Side-chain edits at the interface of a minibinder with NusB

The starting design was a 74-residue minibinder that laid two helices against the transcription antitermination protein NusB of Coxiella burnetii. All structures and outcomes described here were computed, and none was tested by experiment.

Target sequence: MINKTRHNARRYALQALYQWFFCETKPDALISQFMEEHDLSDTDVAYFKEVVTGTIQHVAIIDELMTAHLDRKISALNPVELSVLRLSIYELLHRKEVPYKVVIDEALELVKEFGAEAGHKYVNAILDVLSSEIRKGV

Starting design: SEERRERIEKLLEYLEEMKATLVRAARKLYKARERAKEEGSEEAYEELKDAHEKFVMLATLVSDIMRKLEEELQ

The two are predicted to dock like this:
């Protein structure tokens, strides 16, 4: 089931994480700037803040998990694909009440909306493996 | 062909290095921009903001080119 306000939270979280890739500012400053520049009235703001902050705080562990399954260095990934993967792995690790199929479906929608052609196949393959490893029996 | 594949893979290596350089430069420009803001140097801030945005755009372009070349590798 797609929650519209949570879907919008993911869309804005992706954009914030993409911006973070190019600036590496602190999460609080990033979120404040982003919320000042965008209208989040149709958005689960608490979920947006949690996902952005949590992904950044756990980025080293998230990157370590994904690196085991990449066919290339993280530095070679398209920044949109990287940001979607980081967001989605955070959800797999820390939002266990969100079904893994929802995490994957939402990730693919983000790649289709913001990414280059064919990026969704690459993201799908990685999240498929990681969801199995992270969500075993859940 | 095998020769064509090797040329594409070599180009991807160069583009990866170019993208990494552009990303590092964008991050440095952002930090310099924020320092100019803290110092109240409005003209410097605007110049650094513009430069940062241009390097982000270039890194994005390189990433798009890399994706297109990856599609050529069957």
């Amino acid at each position: 089931m797609i929650n519209k306000t949570r879907h919008n939270a993911r869309r804005y979280a992706l954009q914030a994480l993409y911006q973070w890739f190019f600036c590496e500012t602190k999460p609080d400053a990033l979120i404040s700037q982003f919320m000042e520049e965008h209208d989040l009235s149709d958005t689960d703001v608490a979920y947006f803040k949690e996902v952005v902050t949590g992904t950044i705080q756990h980025v080293a562990i998230i990157d370590e998990l994904m690196t085991a399954h990449l066919d290339r260095k993280i530095s070679a990934l398209n920044p949109v694909e990287l940001s979607v993967l980081r967001l989605s792995i955070y959800e797999l690790l820390h939002r266990k009440e969100v079904p893994y199929k929802v995490v994957i479906d939402e990730a693919l929608e983000l790649v289709k909306e913001f990414g280059a052609e064919a990026g969704h196949k690459y993201v799908n393959a990685i999240l498929d493996v990681l969801s199995s490893e992270i969500r075993k029996g859940v | 062909s095998e020769e064509r594949r090797e040329r594409i893979e070599k180009l991807l290596e160069y583009l990866e290095e170019m993208k990494a350089t552009l990303v590092r430069a964008a991050r440095k420009l952002y930090k310099a921009r924020e320092r100019a803001k803290e110092e109240g140097s409005e003209e410097a801030y605007e110049e650094l903001k513009d430069a940062h945005e241009k390097f982000v755009m270039l890194a994005t372009l390189v990433s798009d080119i890399m994706r297109k070349l990856e599609e050529e590798l069957q």

On the binder's first helix, Glu16 hydrogen-bonded to target Ser75, and Lys19 to the target backbone from Ser75 to Leu77. Further along, binder Val23, Arg27 and Tyr30 covered the target stretch from Phe21 to Thr25, where a helix gave way to a loop. On the second helix, His52, Val56 and Ala59 gathered around target Phe22, and Thr60 hydrogen-bonded to target Tyr18. Binder Arg67 and Glu70 formed salt bridges with target Glu81 and Arg72, respectively, although Arg67 also lay near the like charge of Arg72. Each round was built on, and compared with, the best design so far, termed the baseline.

Round 1. The edit R27Y, in the first helix, was predicted to diminish binding greatly. The arginine had hydrogen-bonded to the backbone of target Phe21, rested against Phe22 and paired with the charge of Glu24. With tyrosine, the binder could not be placed reliably. A rigid, neutral ring was probably a poor substitute for a flexible cation beside this acidic loop.

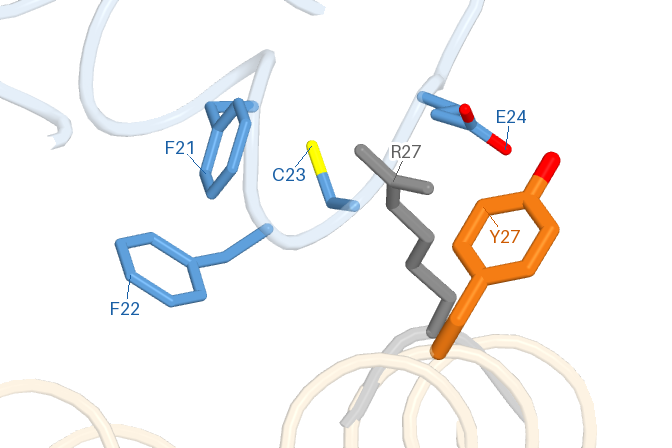
R27Y overlaid on the earlier pose, with the old side chain in gray, the new one in orange, and target Phe21 to Glu24 in blue. The close-ups each come from a single predicted structure, whose polar contacts are dashed; the description keeps to bonds found in a majority of the models.

Round 2. Predicted binding was essentially unchanged by E71R, late in the second helix, and the edit was not kept. The glutamate had only grazed target Ala118, and the arginine merely brushed Glu117 and Ala118. The position seemed too peripheral for a charge reversal to matter.

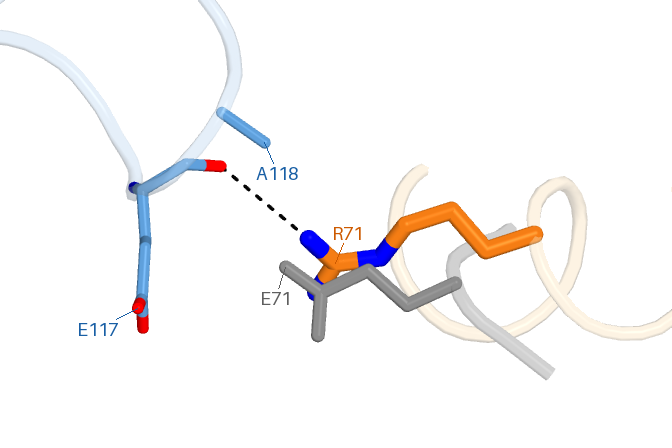
E71R beside target Glu117 and Ala118.

Round 3. V56G, in the second helix, sharply diminished predicted binding. The valine had leaned on the ring of target Phe22, and no dependable pose emerged without it. Glycine has no side chain to cover that ring and also tends to destabilize helices, so either effect may have contributed.

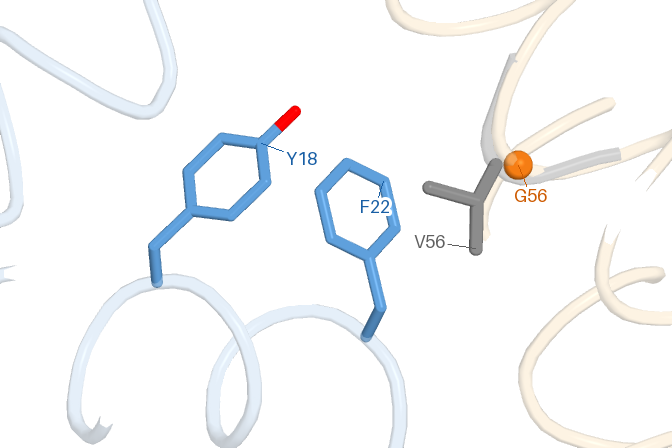
V56G overlaid on the earlier pose, with target Tyr18 and Phe22.

Round 4. E70Y, near the end of the second helix, was predicted to boost binding and entered the baseline. The glutamate's salt bridge to target Arg72 gave way to tyrosine packing against Arg72 and Ala76, while binder Met66 also settled onto Ala76. An aromatic ring can lie along an arginine side chain, and this broader contact apparently outweighed the lost charge pair.

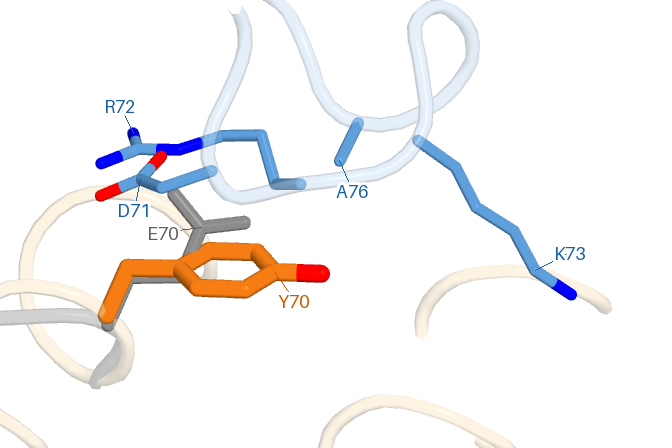
E70Y with target Asp71, Arg72, Lys73 and Ala76, the old binder overlaid on the new pose.

Round 5. With R33W in the first helix, modelled binding diminished severely. The arginine had made only glancing contact with target Gln33, yet the tryptophan variant had no trustworthy placement. So slight an original contact did not explain so large a loss.

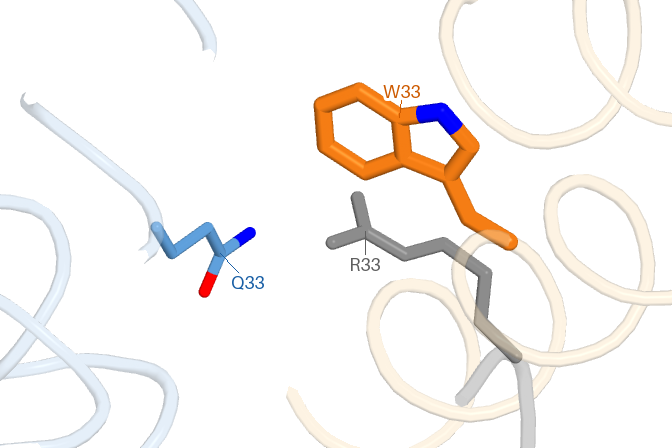
R33W beside target Gln33.

Round 6. Together, R27K, V56E and R67A were predicted to boost binding greatly, and all three were carried forward. Binder Lys27 lay against target Cys23 and Glu24, giving up the arginine's salt bridge and backbone hydrogen bond. Binder Glu56 retained the valine's contact with target Phe22 but not that with Tyr18. Binder Ala67 only skimmed target Arg72 and Ala76, where the arginine had paired with Glu81 and touched Ala118. Elsewhere, binder His52 switched from packing against target Phe22 to hydrogen-bonding with its backbone, binder Tyr30 gained packing with target Gln19, and binder Thr60 lost its bond to target Tyr18. Removing a positive charge near target Arg72 may have helped, but no single edit could be credited.

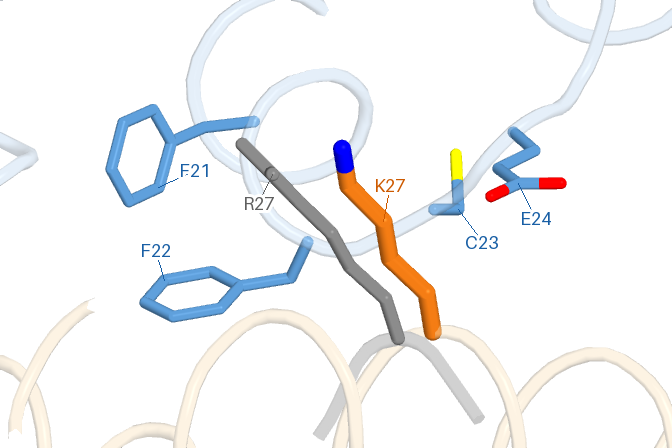
R27K with target Phe21, Phe22, Cys23 and Glu24.

Round 7. S63A, in the second helix, was expected to diminish binding substantially. Serine and alanine both sat against target Asn78. Further away, binder Thr60 regained its hydrogen bond to target Tyr18, and binder Tyr30 lost its packing with target Gln19. The hydroxyl may have suited the polar surroundings, but the local contacts offered no clear explanation.

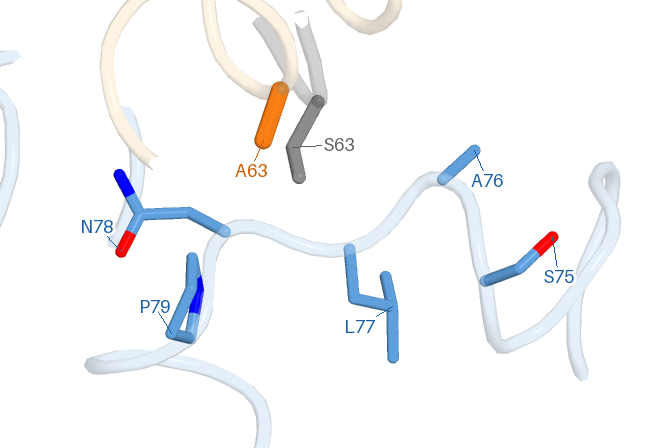
S63A with the target segment from Ser75 to Pro79.

Round 8. The combination of S41L, H52F and A67D greatly diminished predicted binding. Binder position 41, in a loop, had no lasting contact with the target in either form. Binder Phe52 packed against target Phe22 in place of the histidine's bond to its backbone. Binder Asp67 gained a salt bridge to target Arg72 and a hydrogen bond to Asn78, but approached the like charge of Glu81. Binder Lys27 also traded its packing for a salt bridge with target Glu24. The new polar contacts evidently did not compensate for the other changes, whose separate costs this round could not resolve.

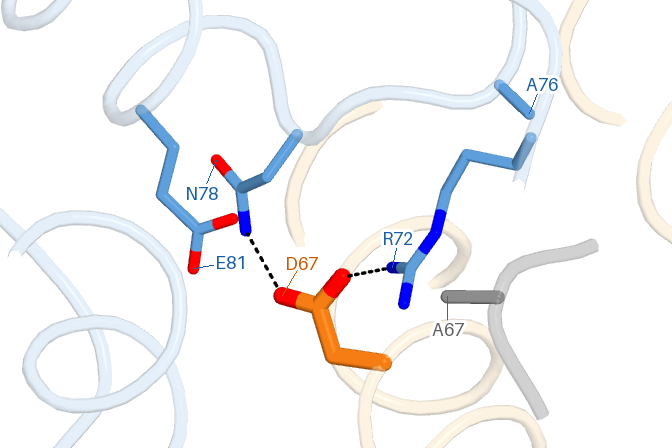
A67D among target Arg72, Ala76, Asn78 and Glu81.

Round 9. A59E, in the second helix, was predicted to diminish binding by a wide margin. The alanine had touched target Phe22, whereas the glutamate reached Phe21 and Pro79 as well. These neighbours were all nonpolar, so the wider contact probably came at the price of burying a charge without a partner.

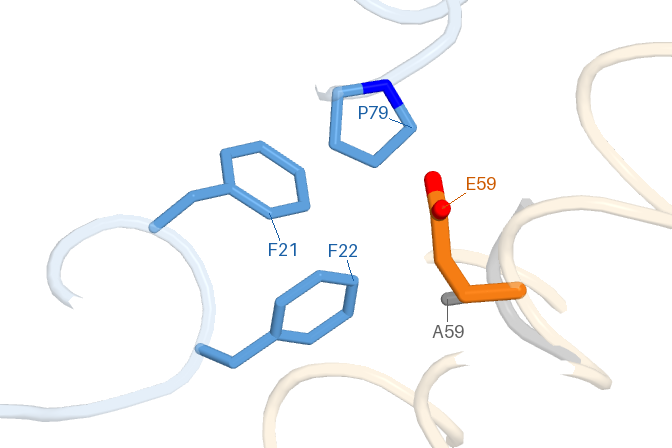
A59E with target Phe21, Phe22 and Pro79.

Round 10. Computed binding diminished steeply with D64K, also in the second helix. The aspartate had hydrogen-bonded to target Asn78, while the lysine scarcely reached Asn78 or Ala116, and binder Tyr30 lost its packing against target Gln19. A short hydrogen-bond acceptor appeared to suit the asparagine's amide better than a long cation did.

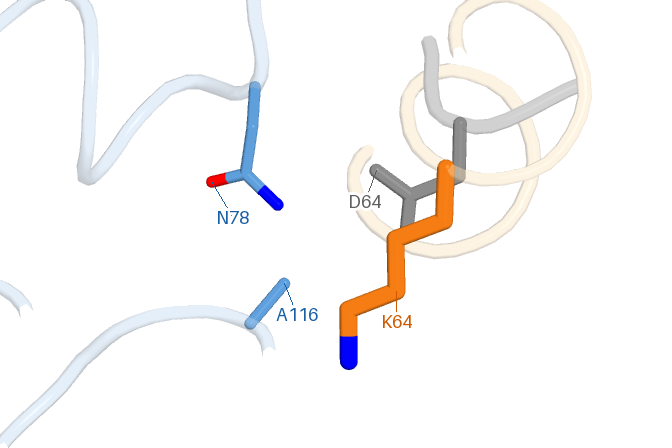
D64K beside target Asn78 and Ala116.

Round 11. H52F, now made alone, was predicted to diminish binding greatly. The hydrogen bond to the backbone of target Phe22 was again replaced by packing, while binder Lys27 lost contact with target Cys23, and binder Ala59 with target Phe22. Phenylalanine lacks histidine's ring nitrogens, and the polar bond may have held the neighbouring side chains in register. This edit could have accounted for much of the loss in round 8.

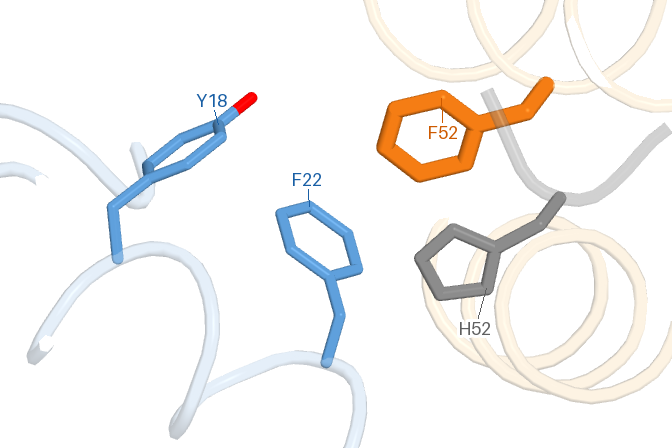
H52F with target Tyr18 and Phe22.

Round 12. The charge reversal K27E diminished predicted binding. The glutamate still lay against target Glu24, but now brought like charges together and no longer packed against Cys23. Its backbone hydrogen-bonded to that of target Phe22, while binder His52 lost its own bond there. Repulsion and the loss of the histidine's bond were both plausible causes.

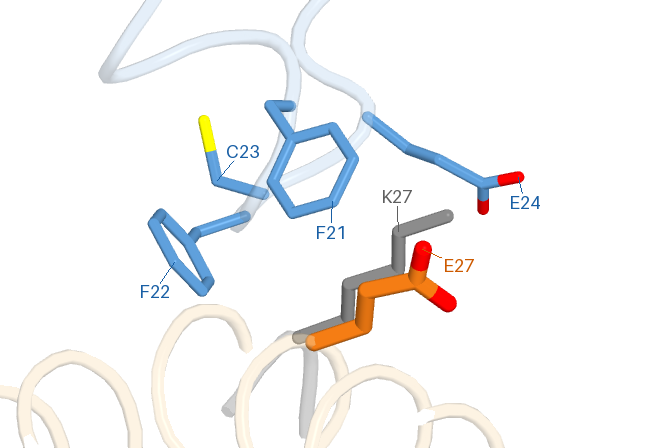
K27E with the target segment from Phe21 to Glu24.

Round 13. M66F, in the second helix, was modelled to diminish binding heavily. The methionine had spanned target Ser75 and Ala76, whereas the phenylalanine met only Ala76. Binder Tyr70 left target Ala76 and engaged Asp71, and binder Tyr30 lost its hold on target Gln19, although binder Thr60 bonded to target Tyr18 again. The rigid ring perhaps fitted less readily than the flexible methionine, disturbing how the binder was seated.

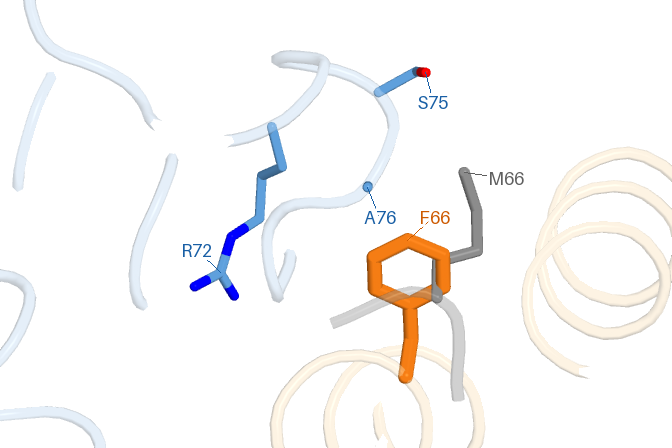
M66F with target Arg72, Ser75 and Ala76.

Round 14. With K27L, predicted binding was much diminished. The lysine had rested along target Cys23 and Glu24, and the leucine variant yielded no reliable complex. Both leucine and tyrosine had now unsettled the pose, whereas even glutamate had preserved one. This suggested that the site favored a flexible, charged side chain, preferably a positive one.

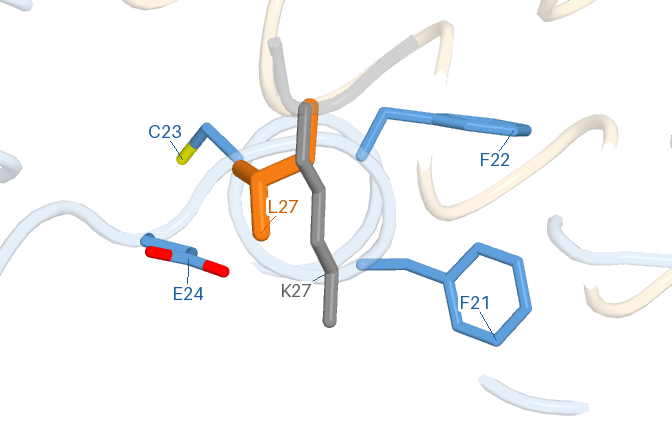
K27L overlaid on the earlier pose, with target Phe21 to Glu24.

Round 15. E56M, D64N and Q74R were jointly predicted to diminish binding. Binder Met56 kept the contact with target Phe22 and added packing and a backbone hydrogen bond with Tyr18, while binder Asn64 preserved the bond to target Asn78. At the binder's terminus, Arg74 turned a faint contact with target Asp71 into a salt bridge, but came near the positive Arg72. Meanwhile, binder Glu16 and Tyr30 lost their hydrogen bonds to target Ser75 and Gln19, respectively. These losses may have outweighed the added packing, though the responsible edit remained unknown.

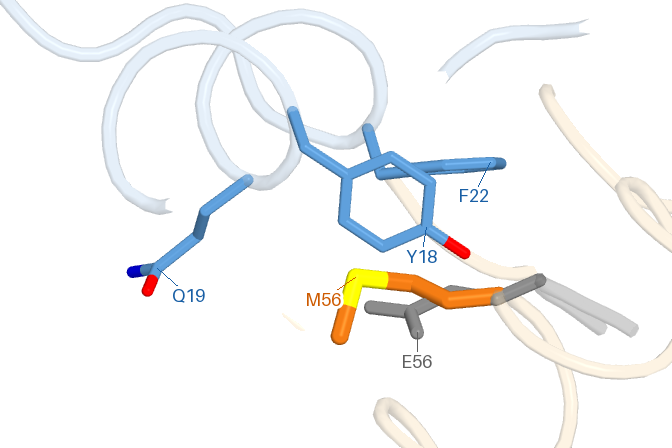
E56M with target Tyr18, Gln19 and Phe22.

Round 16. Modelled binding diminished when K19W, D64Q and Y70F were combined. Binder Trp19 lay against target Phe21 and Ser75 but lacked the lysine's hydrogen bonds to the backbone of Ser75 and Leu77. Binder Gln64 only brushed target Asn78, to which the aspartate had bonded. Binder Phe70 reproduced the tyrosine's packing against target Arg72, Lys73 and Ala76. The lost hydrogen bonds therefore seemed the likelier cause, although none of the edits was isolated.

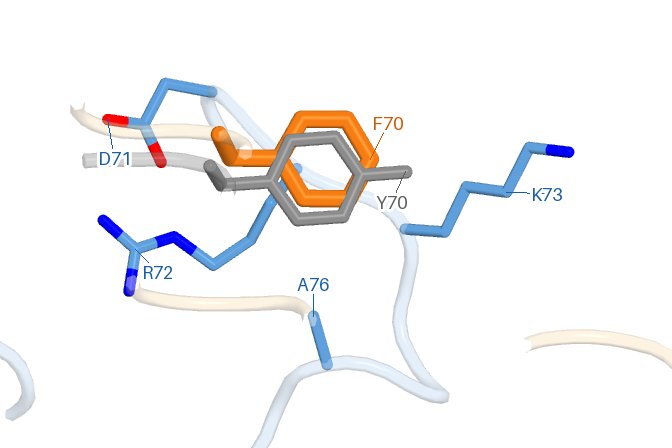
Y70F with target Asp71, Arg72, Lys73 and Ala76.

Round 17. K19V, H52L and S63Y together were expected to diminish binding severely. Binder Val19 hardly reached target Ser75, and binder Leu52 had no persistent contact, so both positions lost their bonds to the target backbone. Binder Tyr63 spread across target Ala76 to Pro79, where the serine had met only Asn78. Binder Glu16 also lost its bond to target Ser75, and binder Lys27 its packing. A larger contact at one position apparently could not replace polar anchoring at the others.

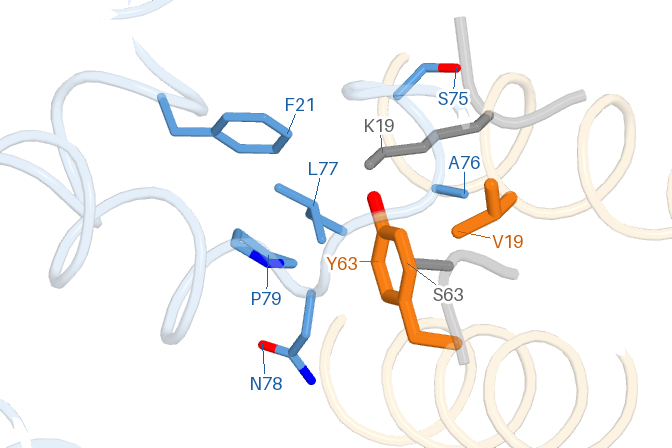
S63Y and K19V with target Phe21 and Ser75 to Pro79.

Round 18. The first-helix edits E16R, K19E and A26L greatly diminished predicted binding, and the pose shifted. Binder Arg16 merely grazed target Asp71 and Arg72, whereas the glutamate had engaged Lys73 and Ser75. Binder Glu19 paired with target Arg72 and touched Ala76, but lacked the lysine's bonds to the backbone. Binder Leu26 made fuller contact with target Phe22 than the alanine had, while binder Lys27 left target Cys23 and Glu24. Either the exchanged charges or the added bulk could have moved the helix.

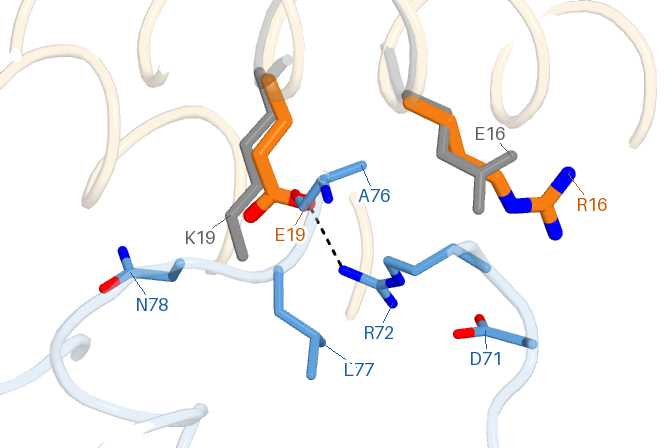
K19E and E16R with target Asp71, Arg72 and Ala76 to Asn78, the old binder overlaid on the new pose.

Round 19. In the second helix, E56D, S63N and E71N were predicted to diminish binding sharply. The original residues had, respectively, packed against target Phe22, packed against Asn78 and lightly touched Arg72, and the variant could not be positioned with confidence. Because binder position 71 had tolerated arginine earlier, the shorter side chain at 56 and the larger one at 63 were the more plausible causes.

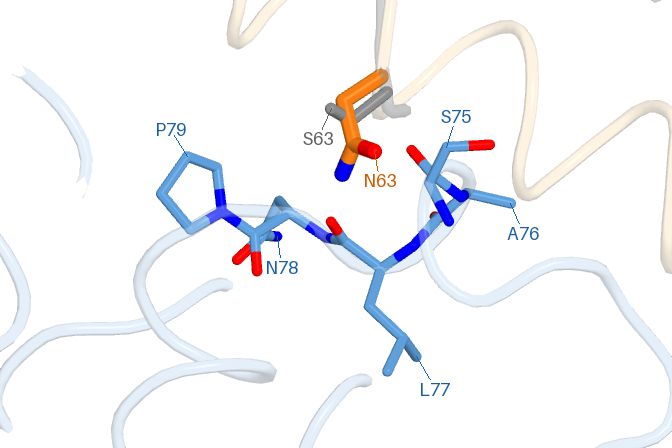
S63N overlaid on the earlier pose, with target Ser75 to Pro79.

The best design overall was the baseline established in round 6, which carried R27K, V56E, R67A and E70Y. Its interface was modelled with confidence, and it was predicted to bind far better than the starting design.

Final design: SEERRERIEKLLEYLEEMKATLVRAAKKLYKARERAKEEGSEEAYEELKDAHEKFEMLATLVSDIMAKLYEELQ

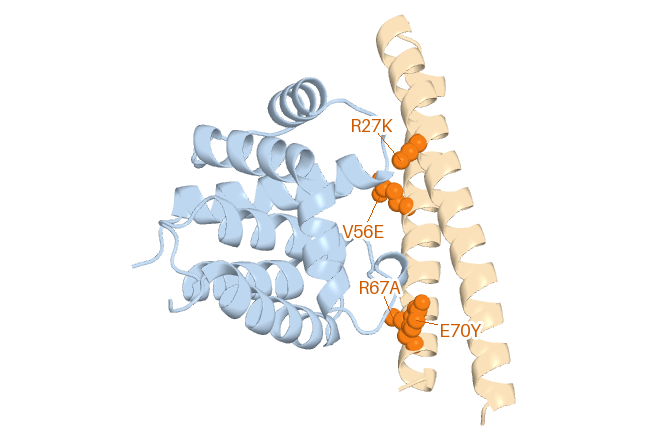
The final complex, with the target in pale blue, the binder in pale orange, and side chains that differ from the start as orange spheres.

The predictions favored a binder that engaged two patches of NusB through both packing and hydrogen bonds. Around target Phe21 to Glu24, they favored a flexible cation at binder position 27, a histidine at 52 able to bond to the target backbone, and a small, uncharged residue at 59. Position 56 appeared to need a side chain that could lie against target Phe22, as valine and glutamate did. Binder Val23 on target Phe21, Tyr30 on target Gln19, Cys23 and Gln33, and Lys37 paired with target Glu37 completed this side, but were never edited.

Along target Arg72 to Asn78, the predictions favored serine at binder position 63, aspartate at 64, a flexible methionine at 66 and an aromatic ring at 70. Support for an acid at 16, a lysine at 19 bonding to the target backbone, and alanine at 67 came only from combined edits and was less certain. The predictions argued against hydrophobic or acidic residues at 27, tryptophan at 33, phenylalanine at 52 or 66, glycine at 56, glutamate at 59 and lysine at 64. More generally, they disfavored giving up the hydrogen bonds of binder Lys19, His52 and Asp64, even when extra packing came in return.